Changing a nanobody one residue at a time against a Cytophagales protein

The target is a carboxypeptidase regulatory-like domain-containing protein from Cytophagales: MNTNPSVITGSVCTADKQPVAEARVYFVAGPVALPDITTLTDSAGKFSLSAPVDGTYQIGCTVDGFEPATASVAITKGENAQLEISLKR

The starting nanobody, numbered sequentially along its chain, is: QVQLVESGGGLVQPGGSLRLSCAASGFISSINLMAWFRQAPGKEREGVSWLNTRDDSTTYVDSVKDRFTISRHNANNTVYLQMNMLKPEDTAIYYCAAIRLVPRGYPYGKEIYWGQGTQVTVSS

A model of the two together, with the target as the first chain:
Amino acid sequence: MNTNPSVITGSVCTADKQPVAEARVYFVAGPVALPDITTLTDSAGKFSLSAPVDGTYQIGCTVDGFEPATASVAITKGENAQLEISLKR
Amino acid sequence: QVQLVESGGGLVQPGGSLRLSCAASGFISSINLMAWFRQAPGKEREGVSWLNTRDDSTTYVDSVKDRFTISRHNANNTVYLQMNMLKPEDTAIYYCAAIRLVPRGYPYGKEIYWGQGTQVTVSS
């Protein structure tokens, strides 16, 4: 089956919803072997990642001054997904 | 350094249950995820379940959802995988993994520590 990669979009913010720019966002685990690719959040705390297949992905987020965080997202039927990551100091 | 020791594997009939244990030692306070992976003969190692050490939330792949439960007991630094309603396709070596996120800008975003694995065989 030919499918285009799905897009995981999202935001990184603090518990009081302030955006966190320049946070590193990357795949921790997924349904297939994934390249070691890191993206950075923009000034609004937004990011995107390309998910090559359906399945469950574990997403990591790290930035100086905050505890590292992970979040889970599932891709089904080739659909795009959204994810919000909340960081603690 | 993190060391992981799995136990609890064995031979079980279809429909049976097993509980796997993963005893963690070493520098474990910085671990962000505990996980179970499995590798069936001739296949790649695949993730099965994850436990977030910050809030104890859990994630499962669809093929094991409602049959497997990941949990931990903080007092003994042990993570468990309760496997119920086992099927022949669950036959694999099961590996415990501990995942630490690396906050510095090195090319690695994570470090993964693996146990040696424990065999689970489901057959009549």
């Amino acid at each position: 089956m030919n499918t285009n990669p799905s897009v995981i979009t999202g935001s990184v913010c603090t518990a009081d919803k302030q955006p966190v720019a320049e946070a590193r966002v990357y795949f921790v685990a997924g349904p297939v072997a994934l390249p070691d690719i890191t993206t950075l959040t923009d000034s609004a705390g937004k990011f995107s990642l390309s998910a090559p297949v359906d399945g469950t992905y574990q997403i990591g987020c790290t930035v100086d001054g905050f505890e590292p965080a992970t979040a889970s997202v599932a891709i089904t039927k080739g659909e795009n997904a959204q994810l919000e990551i909340s960081l603690k100091r | 350094q993190v060391q992981l020791v799995e136990s609890g594997g064995g031979l079980v009939q279809p429909g049976g249950s097993l509980r796997l244990s993963c005893a963690a030692s070493g520098f474990i306070s910085s671990i962000n995820l505990m996980a179970w992976f499995r590798q069936a003969p001739g296949k790649e190692r695949e993730g099965v379940s994850w436990l977030n050490t910050r809030d104890d939330s859990t994630t499962y792949v669809d093929s094991v959802k409602d049959r497997f439960t990941i949990s931990r007991h903080n007092a003994n630094n042990t993570v468990y995988l309760q496997m119920n309603m086992l099927k022949p396709e669950d036959t694999a070596i099961y590996y415990c993994a501990a995942i630490r996120l690396v906050p510095r800008g090195y090319p690695y975003g994570k470090e993964i520590y693996w146990g040696q694995g424990t065999q689970v065989t489901v057959s009549s």

All structures and outcomes here are computer predictions, and none has been measured.

If P103S were adopted in the binder's CDR3, would it be worth keeping? Not especially; predicted binding barely changes. Pro103 only grazes the target's Thr62 and Asp64, and serine settles against Thr62 without forming a hydrogen bond. The binder's Leu101 also slips off the target's Ala69. The starting design remains the parent, the best design so far and the basis for the next step.

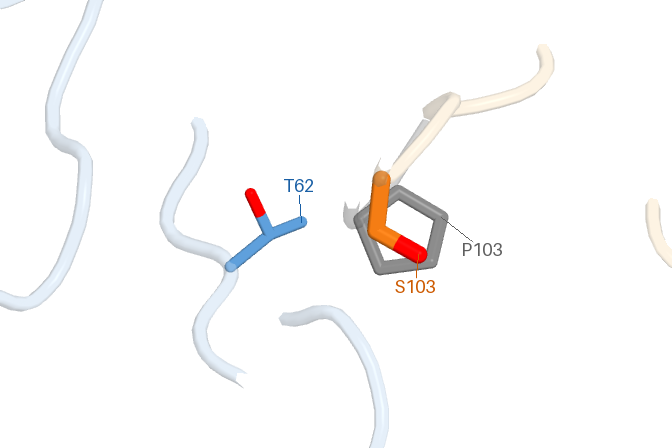
P103S beside the target's Thr62, with the old side chain in gray, the new one in orange and target residues in blue. The close-ups each come from a single predicted structure, whose polar contacts are dashed; the discussion ignores those that don't recur across predictions.

Might the I99S variant, also in CDR3, be expected to bind more poorly? Yes, much poorer binding is expected. Ile99 rests against Val28 on a target strand, a pairing of two greasy side chains. With serine the complex cannot be placed reliably, so the new contacts are unknown, but a small polar residue probably leaves that valine poorly covered.

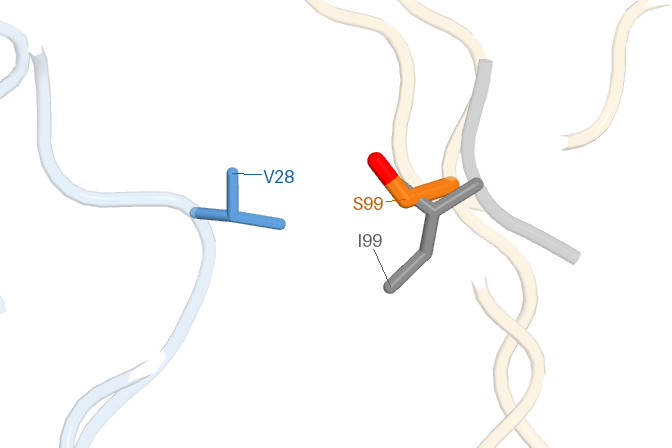
I99S with the target's Val28.

Does Y108G, further along CDR3, leave predicted binding intact? Yes, and it improves it. Tyr108 only brushes the target's Asp36, while glycine lies lightly against Tyr26, Phe27 and Asp36. Such faint contacts do not explain the gain, though shedding the ring may let the loop fit more closely. Y108G joins the parent.

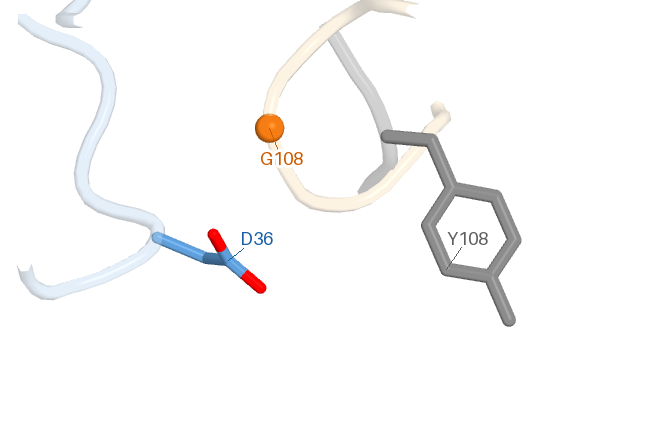
Y108G with the target's Asp36.

Is complex formation predicted to be favoured or disfavoured by L101F in CDR3? Strongly disfavoured. Leu101 nestles among the target's Tyr26, Gly60, Thr62, Pro68, Ala69 and Thr70. The phenylalanine variant has no trustworthy modelled arrangement. Both residues are hydrophobic, so the likely trouble is shape, with a broad, rigid ring replacing a compact branched chain.

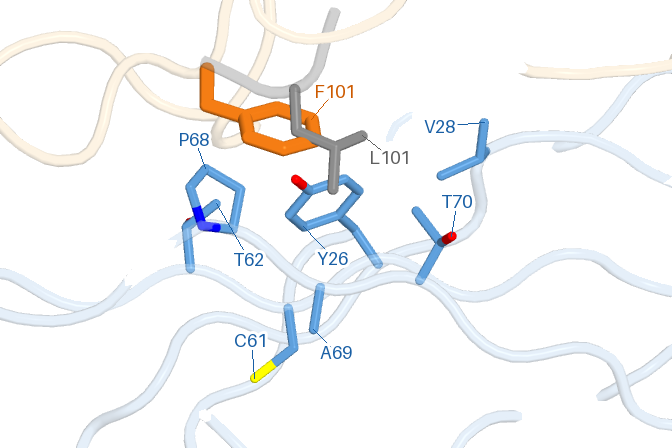
L101F among target residues including Tyr26, Thr62, Pro68 and Thr70.

Will N52S, in CDR2, let the binder engage the target more strongly? No, far less strongly, according to the prediction. Asn52 hydrogen-bonds to the target's Thr70, whereas serine makes no lasting contact, and the binder's Leu101 loses the target's Ala69. Serine is polar too, but it seems too short to bridge the gap.

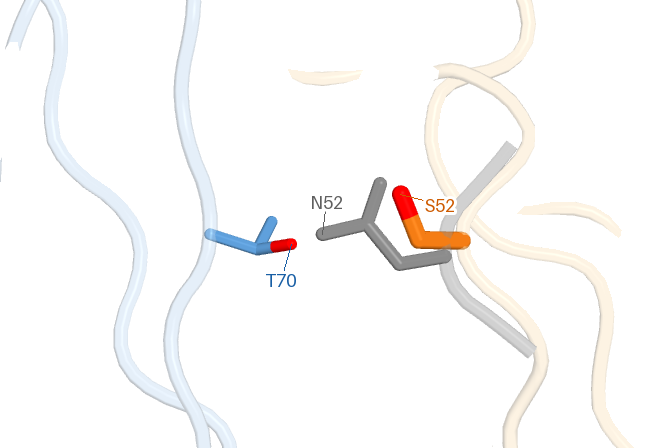
N52S with the target's Thr70.

Would R104K, in CDR3, make the binder better? Probably not; it looks unchanged. Arg104 leans on the target's Arg24, an unpromising meeting of like charges. Lysine keeps the charge but merely skims the target's Asp64, without a salt bridge. The Leu101 contact with the target's Ala69 goes again, evidently at little cost.

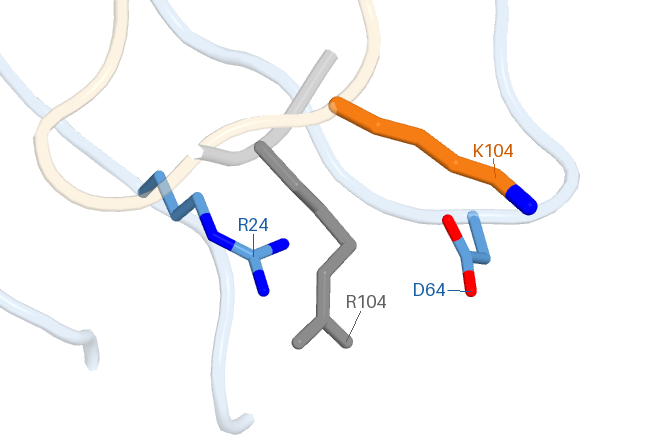
R104K with the target's Arg24 and Asp64.

If R104W were adopted instead, would it be worth keeping? Not especially; computed binding hardly moves. Tryptophan gives up the contact with the target's Arg24 and finds no steady partner, and Leu101 once more leaves the target's Ala69. Since arginine, lysine and tryptophan fare alike, this side chain probably contributes little. Arg104 stays.

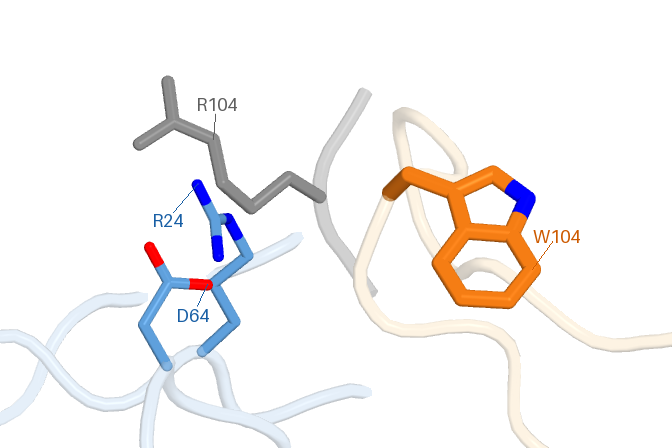
R104W with the target's Arg24 and Asp64.

Might the G108V variant be expected to bind more poorly? Yes, poorer binding is expected. Valine trades glycine's light contacts with the target's Tyr26, Phe27 and Asp36 for a glancing one with Arg24. The backbone of the binder's Pro103 gains a hydrogen bond to that arginine, which does not compensate. Glycine has now outdone both tyrosine and valine, suggesting that the loop needs room or backbone freedom here.

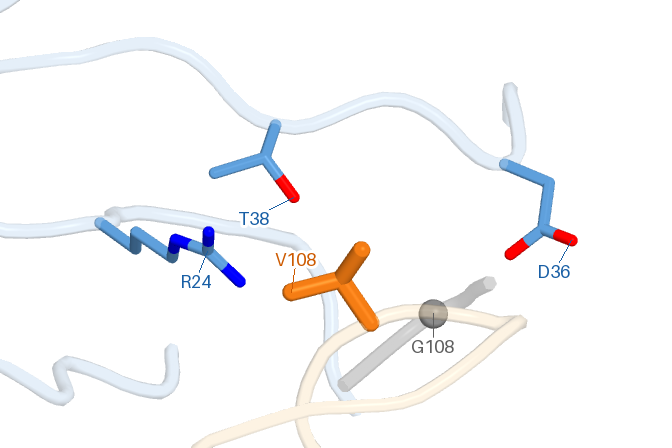
G108V with the target's Arg24, Asp36 and Thr38.

Does K110A, in CDR3, leave modelled binding intact? No, it impairs it. Lys110 lies against the target's Val28, and alanine has no consistent contact. Below its charged tip, lysine carries a long hydrocarbon stem, which may help the binder's Ile99 cover that valine.

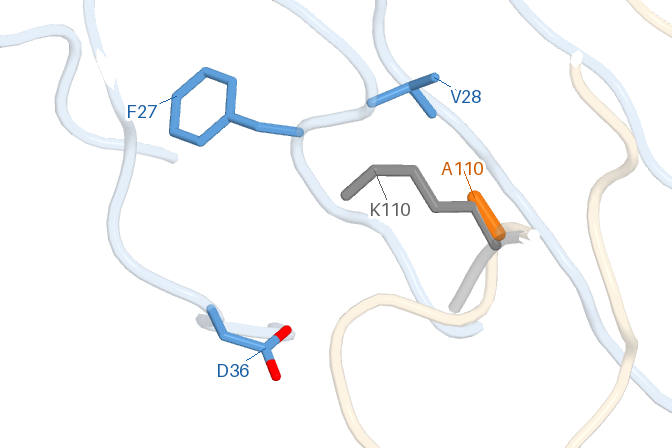
K110A with the target's Phe27, Val28 and Asp36.

Is complex formation expected to be favoured or disfavoured by P103N? Favoured. Where proline only grazes the target's Thr62, asparagine sits against it and hydrogen-bonds to Arg24 and Asp64. An amide can both donate and accept hydrogen bonds, which suits these oppositely charged neighbours, and it reaches further than the serine tried earlier.

The rest of CDR3 adjusts too. The backbone of the binder's Gly105 bonds to the target's Arg24, Tyr106 bonds to the backbone of the target's Thr38, and Leu101 exchanges the target's Ala69 for Val28. The parent now carries Y108G and P103N.

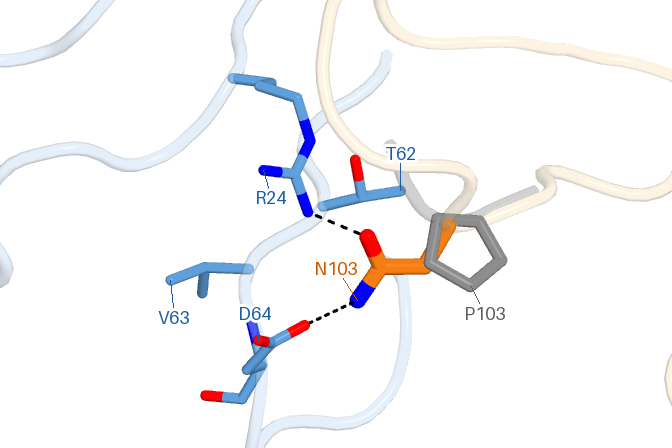
P103N with the target's Arg24, Thr62, Val63 and Asp64.

Will W50N, in CDR2, let the binder engage the target more strongly? No, the prediction is for much weaker engagement. Trp50 spreads across the target's Thr56 and Gln58, while asparagine reaches only Gln58. The binder's Thr59 switches its hydrogen bond from the target's Ser72 to Gln58, Leu33 leaves the target's Thr70, and Arg54 loses a salt bridge to the target's Glu67. The large ring appears both to cover the strand and to hold its neighbours in position.

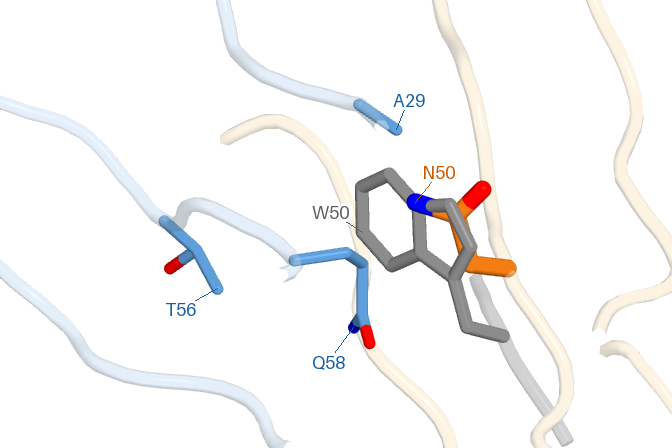
W50N with the target's Ala29, Thr56 and Gln58.

Would P107D, in CDR3, make the binder better? Probably not; it looks worse. Pro107 lightly touches the target's Arg24 and Thr38. Aspartate still only grazes Arg24, forming no salt bridge despite its opposite charge. Meanwhile the binder's Tyr106 comes away from the target's Thr38, and Lys110 loses a hydrogen bond to the backbone of the target's Val28. Proline's rigidity may be what keeps this stretch in shape.

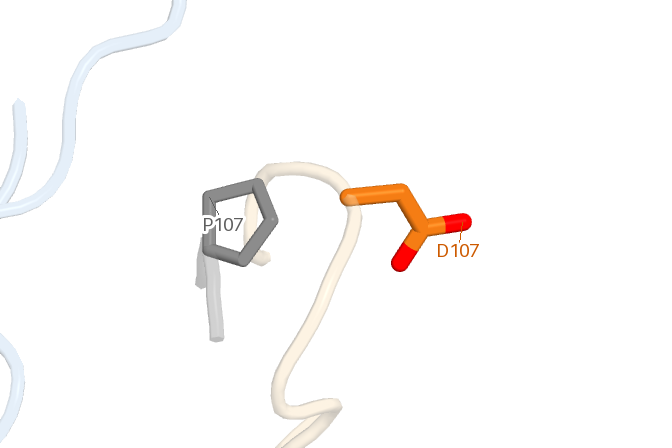
P107D, with the old binder laid onto the new pose and no target residue near enough to draw.

If R54Y were adopted in CDR2, would it be worth keeping? No, predicted binding declines with it. Arg54 lies along the target's Glu67 and forms a salt bridge with it. Tyrosine has no positive charge and rests against the target's Lys88 instead, while the binder's Lys110 loses its bond to the target's Val28 backbone. The ring seems a poor substitute for a charge pair.

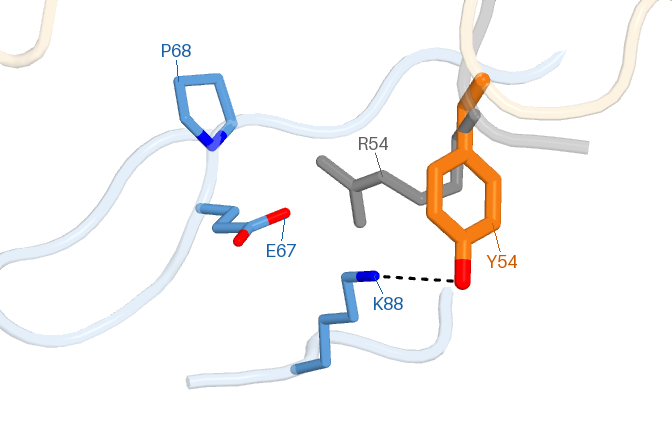
R54Y with the target's Glu67, Pro68 and Lys88.

Might the G109N variant, in CDR3, be expected to bind more poorly? Yes, it should bind less well. Asparagine keeps glycine's backbone hydrogen bond to the target's Tyr26, adds contact with that residue and bonds to Thr38. However, the binder's Tyr106 loses its hold on the same threonine, and Gly105 loses its bond to the target's Arg24. The new side chain apparently makes its contacts at its neighbours' expense.

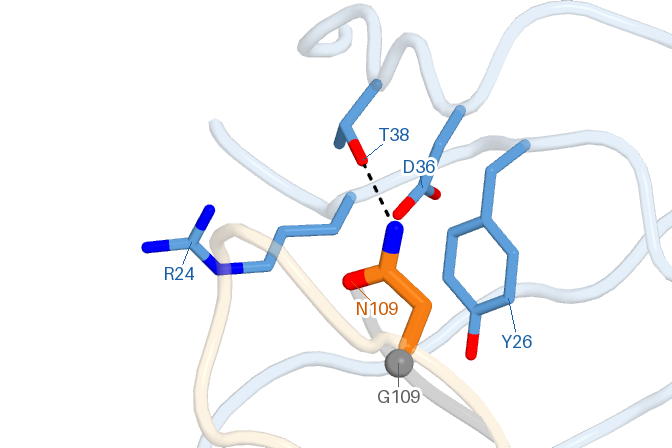
G109N with the target's Arg24, Tyr26, Asp36 and Thr38.

Does Y106P, in CDR3, leave computed binding intact? No, it weakens it. Tyr106 hydrogen-bonds to the backbone of the target's Thr38 and lies against Thr38 and Leu40. Proline, which has neither tyrosine's reach nor a hydrogen-bond donor, just brushes Arg24. The binder's Asn103 gains contacts with the target's Thr62 and Val63, but Leu101 and Lys110 lose contacts with Val28, and Arg54 swaps its salt bridge for a bond to the target's Ser86 backbone. The disturbance seems to spread well beyond the changed residue.

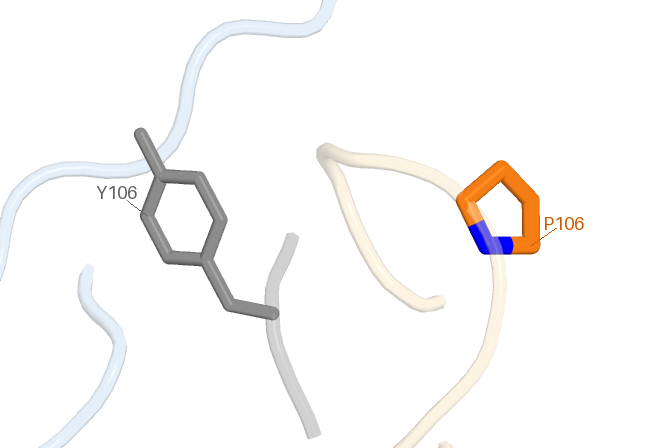
Y106P, with the old binder laid onto the new pose and no target residue close enough to show.

Is complex formation predicted to be favoured or disfavoured by R54P? Heavily disfavoured. The salt bridge to the target's Glu67 disappears and proline finds no stable contact. The binder's Asn52 also loses its bond to the target's Thr70 backbone, and Leu101 leaves the target's Val28. Tyrosine removed the charge at less cost, so proline probably distorts CDR2 as well.

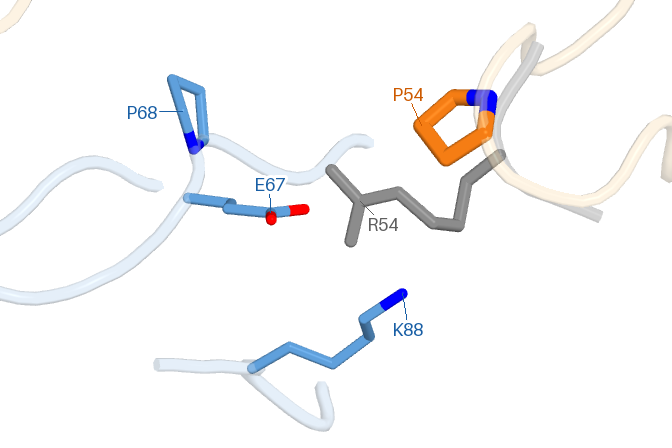
R54P with the target's Glu67, Pro68 and Lys88.

Will S57I, in CDR2, let the binder engage the target more strongly? Yes, stronger engagement is predicted. Ser57 has no steady partner, whereas isoleucine presses against the target's Ser72 and hydrogen-bonds through its backbone to Gln58. Its branched side chain offers more surface and favours an extended backbone, which may suit these target strands.

The surrounding contacts rearrange. The binder's Asn52 gains a bond to the target's Gln58 and loses the one to the Thr70 backbone, while Trp50 leaves Gln58. In CDR1, Leu33 moves from the target's Thr70 to Val28, and Asn32 takes its place. S57I is added to the parent.

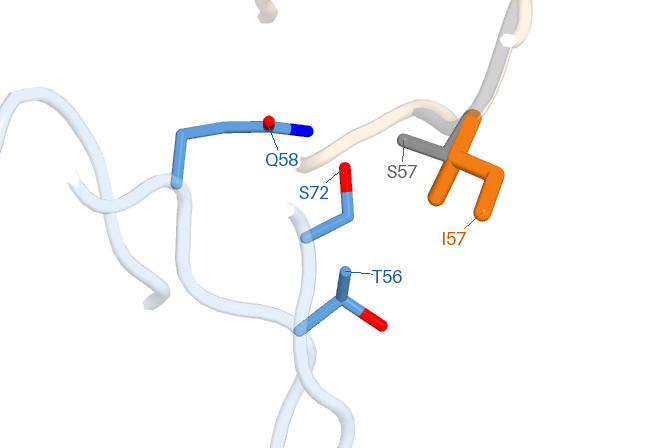
S57I with the target's Thr56, Gln58 and Ser72, the old binder laid onto the new pose.

Would N103R make the binder better? Probably not; it looks far worse. In this parent, Asn103 hydrogen-bonds to the backbone of the target's Val63 and Phe66. Arginine keeps the Phe66 bond and leans on Thr62, but loses Val63. The contacts of the binder's Asn32, Leu33, Trp50 and Asn52 also revert to their pattern before S57I. A long, positive side chain near the target's Arg24 may shift the whole binder.

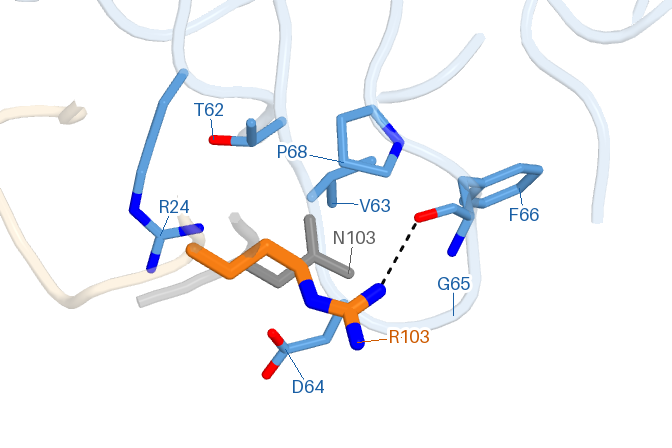
N103R among target residues including Arg24, Thr62, Val63 and Phe66.

If L101F were adopted in this newer parent, would it be worth keeping? No, predicted binding falls sharply. Leucine contacts the target's Gly60, Pro68 and Thr70, and phenylalanine keeps these while adding Val28 and Ala69. Yet the binder's Asn52 loses its hydrogen bond to the target's Thr70. As in the earlier parent, the ring seems too bulky, touching more of the target but fitting less well.

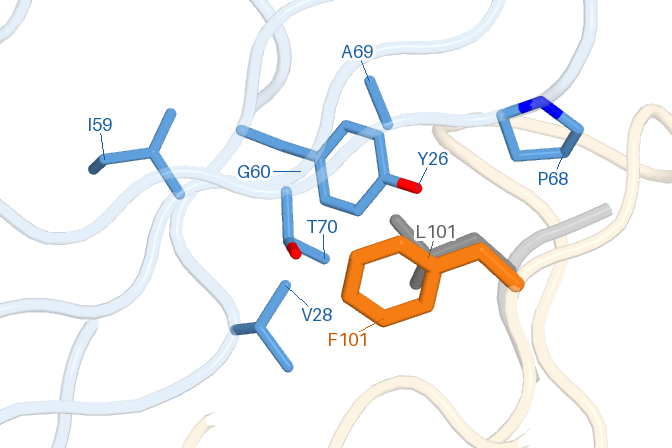
L101F among target residues including Val28, Gly60, Pro68 and Thr70.

The best design carries Y108G, P103N and S57I. Its interface is modelled with confidence, and it is predicted to bind far better than the start: QVQLVESGGGLVQPGGSLRLSCAASGFISSINLMAWFRQAPGKEREGVSWLNTRDDITTYVDSVKDRFTISRHNANNTVYLQMNMLKPEDTAIYYCAAIRLVNRGYPGGKEIYWGQGTQVTVSS

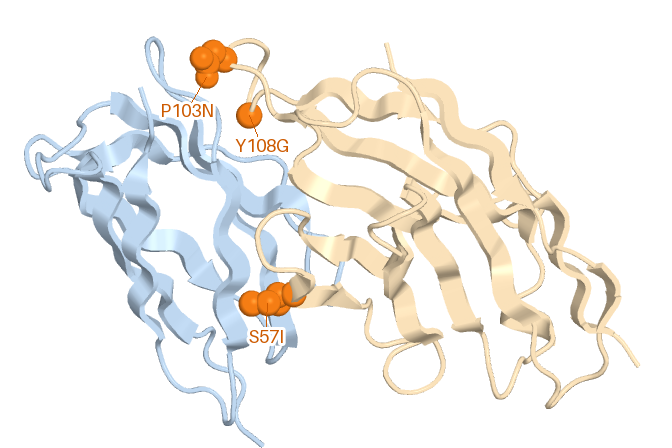
The whole final complex, with the target in pale blue, the binder in pale orange and the side chains that differ from the start as orange spheres.

For this target, the predictions favour a binder that covers the exposed strands with well-fitted hydrophobic residues: Ile99 on the target's Val28, Leu101 among Gly60, Pro68 and Thr70, Trp50 over Ala29, and Ile57 against Ser72. They also favour amides with the reach to form hydrogen bonds, Asn52 to the target's Gln58, Thr70 and Ser72, and Asn103 to the backbone of Val63 and Phe66. Arginine is preferred at binder position 54, although in the final model it bonds to the target's Thr70 backbone and no longer pairs with Glu67.

In the rest of CDR3, they favour glycines at 108 and 109, whose backbones bond to the target's Thr38 and Tyr26, along with Tyr106, Pro107 and Lys110. Position 104 tolerates quite different side chains. They argue against small polar replacements at 50 and 99, a shorter residue at 52, an aromatic ring at 101, arginine at 103, proline at 54 or 106, and added bulk at 108 or 109.